# Mutating a nanobody against a cold shock protein

Target, the cold shock protein of Austwickia chelonae: MQASVHRYDEASGKAQVVTDAGEVLTVSATVVRSSGFHRLRIGQRLSLGLDESASVVRISVPGIEPRQSPAGTTPDTA

Starting nanobody (VHH): QVQLQESGGGLVQAGGSLRLSCAASGSISSLNYMGWYRQAPGKQRELLASIFSNGIINYADSVKDRFTISRDNAKNTVYLQINSLKPEDTAVYYCNSVKYYGDEPVDSYWGQGTQVTVSS

The site lay across the target's strands, around His6, Arg7, Val18 and Val24, and reached loop residues Asp20, Ala21 and Ile42. The nanobody's CDR3 met His6 and Arg7, CDR1 touched Val18, CDR2 covered Ile42 and Gly43, and the framework lay against Asp20 through Gly22.

All structures and outcomes were computed predictions, with nothing measured in the lab. Every mutation was in the binder, and each design was compared with the best so far, called the reference. Numbering is sequential along each chain and follows no antibody scheme.

## 1. Phe52→Leu

Phe52 in CDR2 rested against target Ser4, His6, Ile42 and Gly43. When Phe52→Leu was introduced, predicted binding was weakened. No reliable pose emerged, so the reason is uncertain, but leucine may have covered this patch less well than a flat ring.

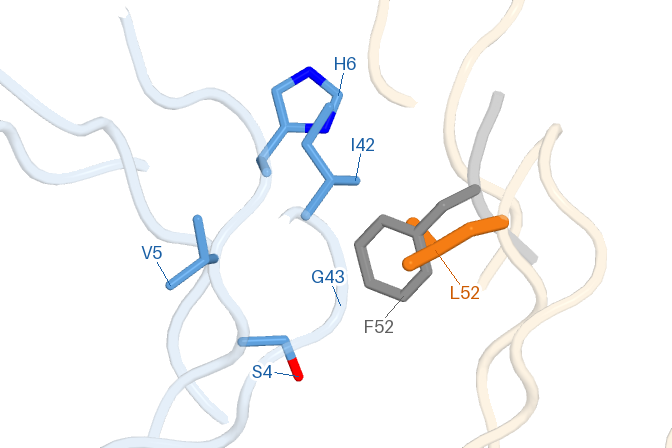
Phe52→Leu, with the old side chain gray, the new one orange, and target Ser4, His6, Ile42 and Gly43 blue. Here and below, any dashes link polar atoms that lie close in one sampled model; the description keeps to bonds found in a majority of the models.

## 2. Tyr33→Phe

Tyr33 in CDR1 touched target Val18. After Tyr33→Phe, predicted affinity was about the same, and the reference stood. Phenylalanine kept the contact, suggesting that the hydroxyl contributed little.

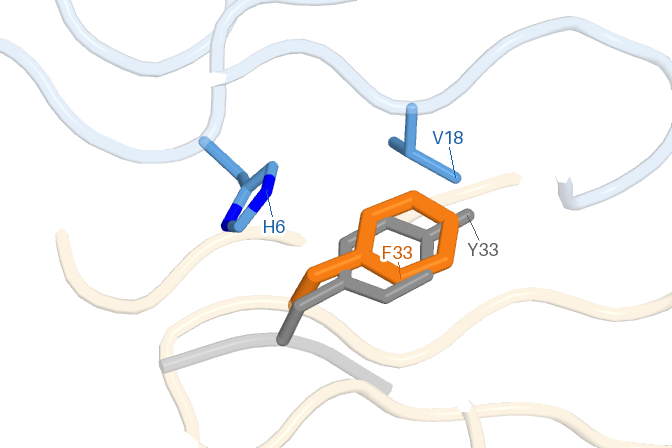
Tyr33→Phe beside target His6 and Val18.

## 3. Phe52→Ile/Val98→Thr

Phe52 covered target Ser4, His6, Ile42 and Gly43, while Val98 in CDR3 met target His6 and Val24. Computed binding strength for this variant seemed far lower than for the reference. The binder could not be placed with confidence. Losing the ring, adding polarity near target Val24, or both could have been responsible.

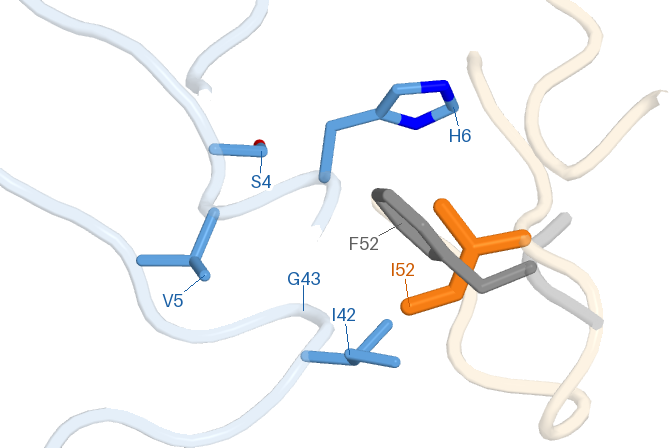
Phe52→Ile with target Ser4, His6, Ile42 and Gly43.

## 4. Phe52→Arg

Arginine replaced the ring that spanned target Ser4, His6, Ile42 and Gly43. Set against the reference, the variant's predicted binding was judged far worse. Again there was no dependable pose. A flexible, charged chain was probably a poor substitute for a broad aromatic surface.

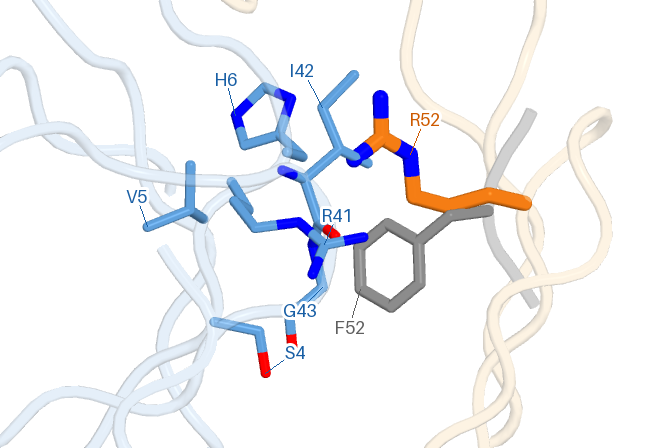
Phe52→Arg laid onto the earlier design's pose, with target Ser4, His6, Arg41, Ile42 and Gly43.

## 5. Tyr33→Met

Tyr33 leaned on target Val18. Upon Tyr33→Met, the complex was predicted to form about as readily, and tyrosine was retained. Methionine still reached Val18, and binder Asn32 gained a hydrogen bond to the backbone of target His6. A hydrophobic chain apparently served here as well as a ring.

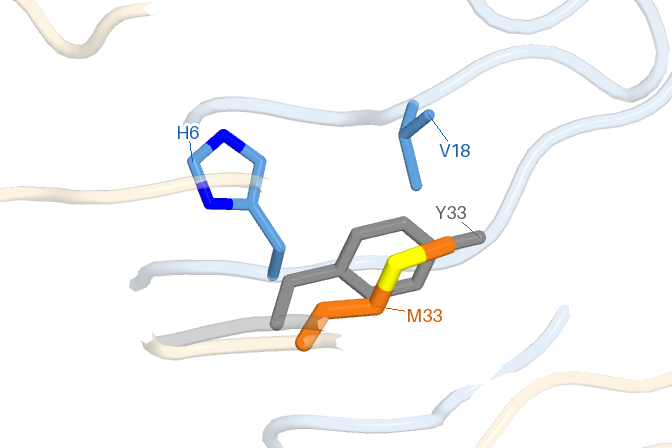
Tyr33→Met near target His6 and Val18.

## 6. Asp103→Thr/Ser108→Gln

In CDR3, Asp103 sat near the like charge of target Asp9, and Ser108 had no consistent contact. When both mutations were introduced, predicted binding improved, and this design became the reference.

Thr103 only grazed target Arg7, while Gln108 hydrogen-bonded to the backbone of target Gly22 and lay against Val24. Binder Tyr33 gained contact with target His6, and binder Val98 lost its contact with Val24. Relief of charge repulsion and glutamine's longer reach were both plausible causes, but neither was tested alone.

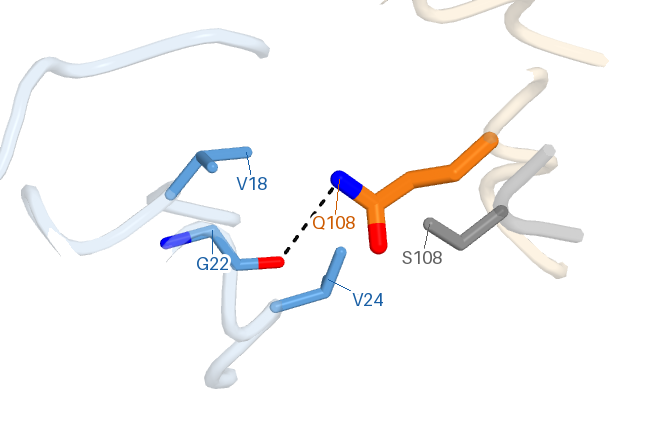
Ser108→Gln with target Val18, Gly22 and Val24.

## 7. Asn58→Leu

In the reference, Asn58 of CDR2 rested against target Arg45. After Asn58→Leu, modelled affinity was lower. Leucine touched target Gly43 and Arg45, while binder Ile56 lost contact with Gly43. The polar amide may have suited this spot better: it had hydrogen-bonded to the Gly43 backbone in the starting design, though that bond was not evident in the reference.

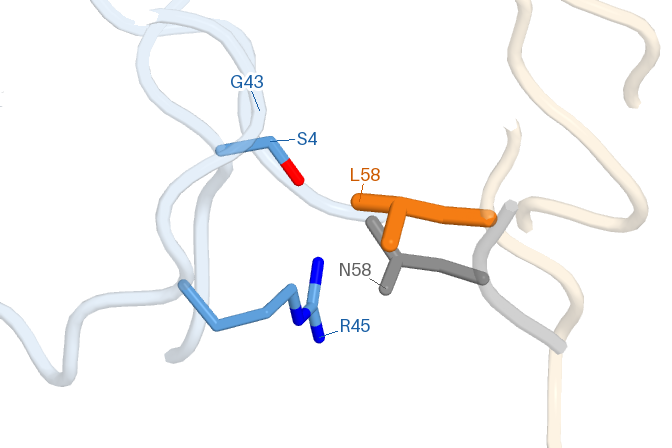
Asn58→Leu beside target Ser4, Gly43 and Arg45.

## 8. Val98→Leu

Val98 now touched only target His6. Predicted binding strength for the Val98→Leu variant seemed higher than for the reference, and the mutation was carried forward.

Leucine reached both His6 and Val24, so its extra length probably filled the space between them. Binder Glu104 also gained a salt bridge with target Lys14, and binder Val106 came against His6 as Tyr33 lost that contact.

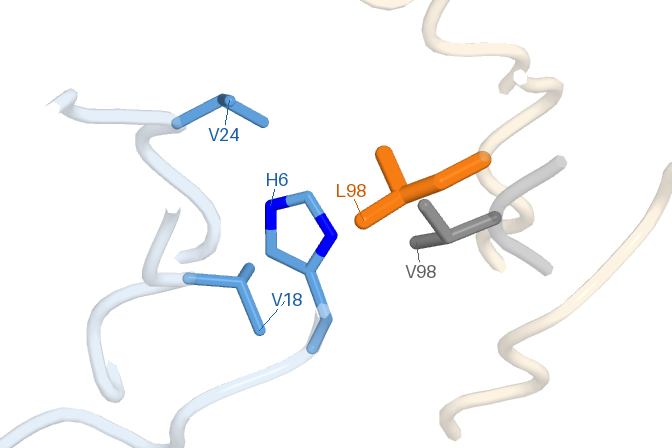
Val98→Leu among target His6, Val18 and Val24.

## 9. Tyr33→His/Val106→Ala

Tyr33 contacted target Val18, and Val106 in CDR3 contacted target His6. The double mutant was compared with the reference, and its computed binding was judged worse.

His33 scarcely reached Val18. Ala106 gave up His6 and made a backbone hydrogen bond to target Gln16, while binder Leu98 picked up Val18. Both mutations reduced nonpolar contact, and either could have caused the decline.

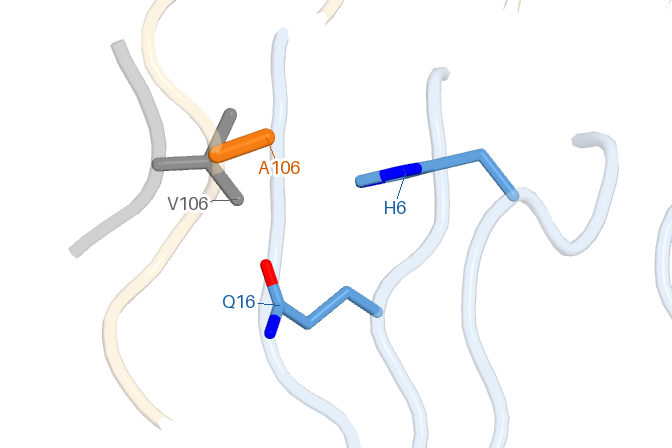
Val106→Ala with target His6 and Gln16.

## 10. Leu98→Gly

Leu98 bridged target His6 and Val24. Upon Leu98→Gly, the complex was expected to form far less readily.

Glycine hardly met His6. Binder Phe52 also lost its contact with that histidine, and binder Tyr100 lost its hydrogen bonds to it, although binder Asn32 formed new ones. Removing the side chain likely left a gap and unsettled the arrangement around His6.

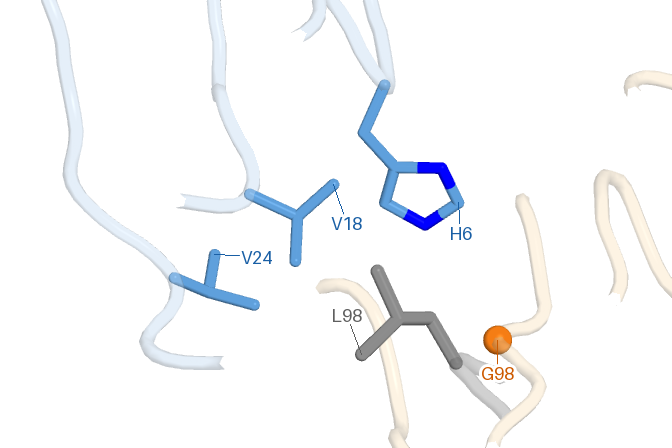
Leu98→Gly near target His6, Val18 and Val24.

## 11. Pro105→Glu

Pro105 in CDR3 made no lasting contact with the target. When Pro105→Glu was introduced, modelled binding improved, giving a new reference.

The Glu105 backbone hydrogen-bonded to target Arg7, while binder Ile56 lost contact with target Gly43. Removing proline's constraint may have let the loop settle against Arg7, and a negative charge near that arginine may also have helped.

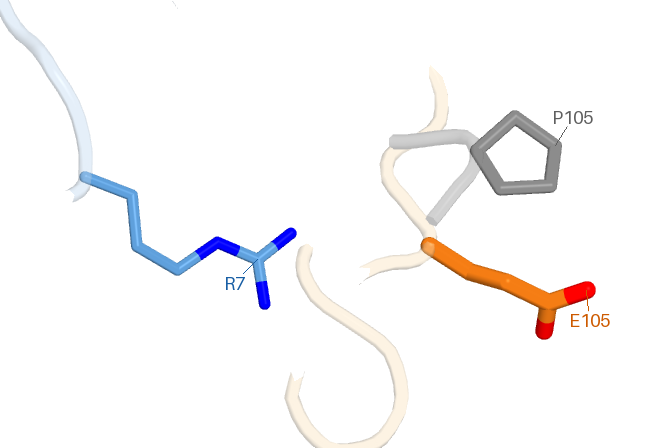
Pro105→Glu beside target Arg7.

## 12. Leu98→Pro

Leu98 still lay against target His6 and Val24. After Leu98→Pro, predicted affinity was far lower. Proline kept both contacts and binder Ile56 regained target Gly43, but binder Thr103 and Glu105 lost their backbone hydrogen bonds to target Arg7. Proline's restricted backbone probably altered the path of CDR3.

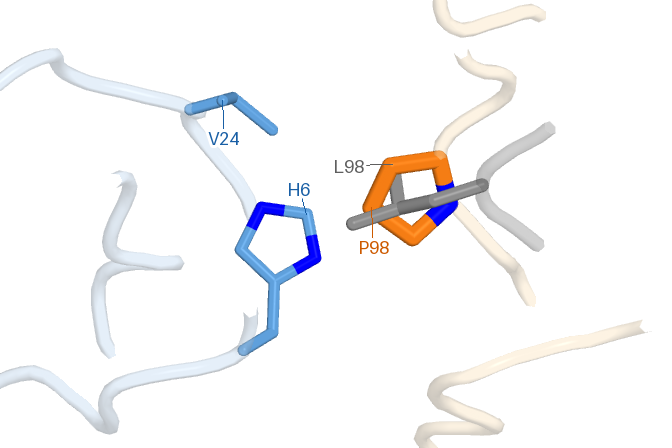
Leu98→Pro with target His6 and Val24.

## 13. Leu98→Ile

The leucine touching target His6 and Val24 was exchanged for its isomer. Computed binding strength for the Leu98→Ile variant seemed lower than for the reference. Isoleucine kept His6 but met target Val18 in place of Val24, and binder Glu105 lost its bond to target Arg7. With size unchanged, branching next to the backbone was the likely drawback.

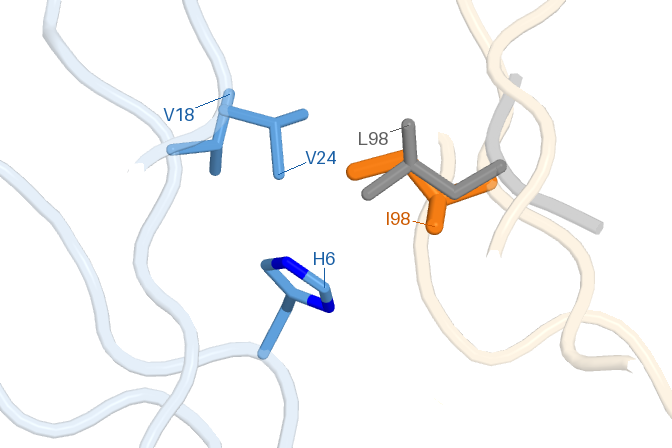
Leu98→Ile among target His6, Val18 and Val24.

## 14. Tyr33→Asp/Asn96→Ile

Tyr33 rested on target Val18, which Asn96 in CDR3 only brushed. Weighed against the reference, this variant's predicted binding was judged worse.

The pose shifted. Asp33 formed a salt bridge with target Arg7, and Ile96 lightly touched target His6, Val18 and Val24. In the binder's framework, Tyr37 moved from target Ala21 and Gly22 to His6 and Val18, and Leu47 lost its backbone hydrogen bond with target Asp20. The new contacts apparently did not repay these losses, though neither mutation could be singled out.

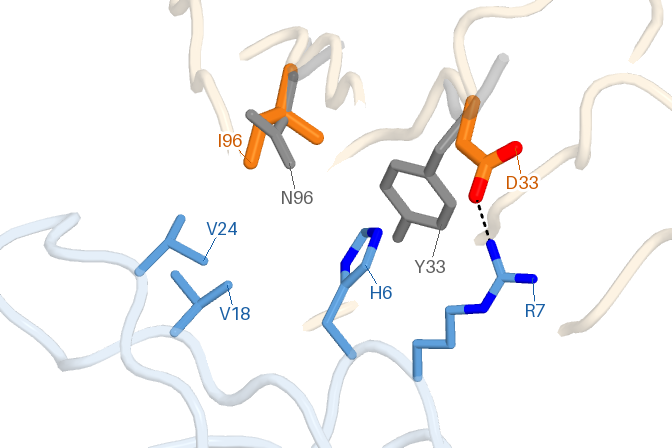
Tyr33→Asp/Asn96→Ile, with the old binder laid onto the new pose beside target His6, Arg7, Val18 and Val24.

## 15. Tyr33→Arg

Tyr33's partner remained target Val18. Upon Tyr33→Arg, the complex was predicted to form far less readily.

Arginine still touched Val18, and binder Ile56, Asn58 and Leu98 gained contacts with target Gly43, Ser4 and Val18, respectively, so the contacts did not explain the drop. Placing a charge against a nonpolar patch may have been costly.

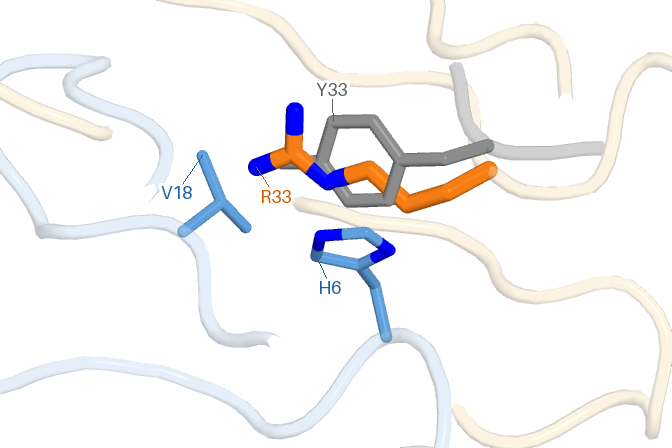
Tyr33→Arg beside target His6 and Val18.

## 16. Glu105→Asp

Glu105 bonded to target Arg7 through its backbone. When Glu105→Asp was introduced, predicted binding was essentially unchanged, and glutamate stayed. Aspartate kept both the bond and the charge, suggesting that side-chain length mattered little.

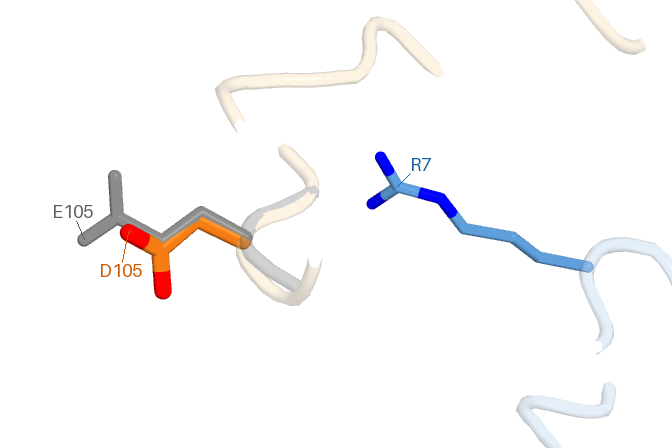
Glu105→Asp next to target Arg7.

## The final design and what the predictions favor

The best design carried Val98→Leu/Asp103→Thr/Pro105→Glu/Ser108→Gln. Its predicted binding was far better than that of the starting nanobody, and its interface was modelled with confidence.

Final sequence: QVQLQESGGGLVQAGGSLRLSCAASGSISSLNYMGWYRQAPGKQRELLASIFSNGIINYADSVKDRFTISRDNAKNTVYLQINSLKPEDTAVYYCNSLKYYGTEEVDQYWGQGTQVTVSS

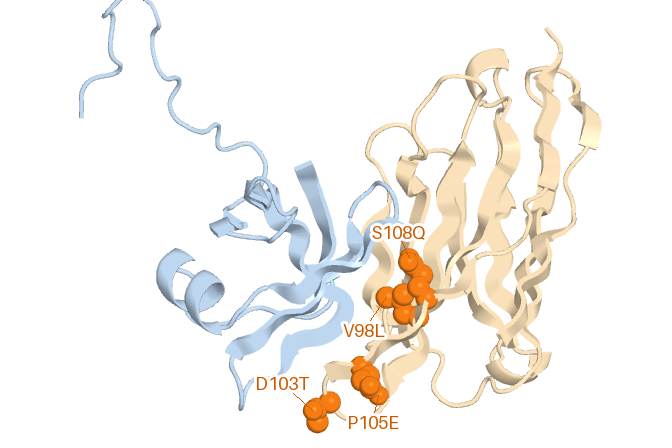
The whole final complex, with the target pale blue, the binder pale orange, and side chains that differ from the start as orange spheres.

The predictions favor a binder that surrounds target His6, with phenylalanine at position 52 and leucine at 98, the latter also reaching target Val24. At binder position 33, they favor an uncharged, largely hydrophobic side chain against target Val18, with tyrosine, phenylalanine and methionine about equal. At 58, they prefer asparagine to leucine.

In CDR3, they favor a loop whose backbone can bond to target Arg7, with glutamate or aspartate at 105, along with Thr103 and Gln108, which were tested only as a pair. Binder Tyr100 on target His6, Glu104 on target Lys14, and framework Tyr37, Arg45, Leu47 and Trp110 along target Asp20 through Gly22 also formed part of the final interface but were never varied.

The predictions argue against replacing the ring at 52 with an aliphatic or charged chain, putting glycine, proline or a β-branched residue at 98, and placing arginine at 33. Histidine or aspartate at 33 and an acid at 103, near target Asp9, also look unfavorable, though that evidence comes only from paired mutations.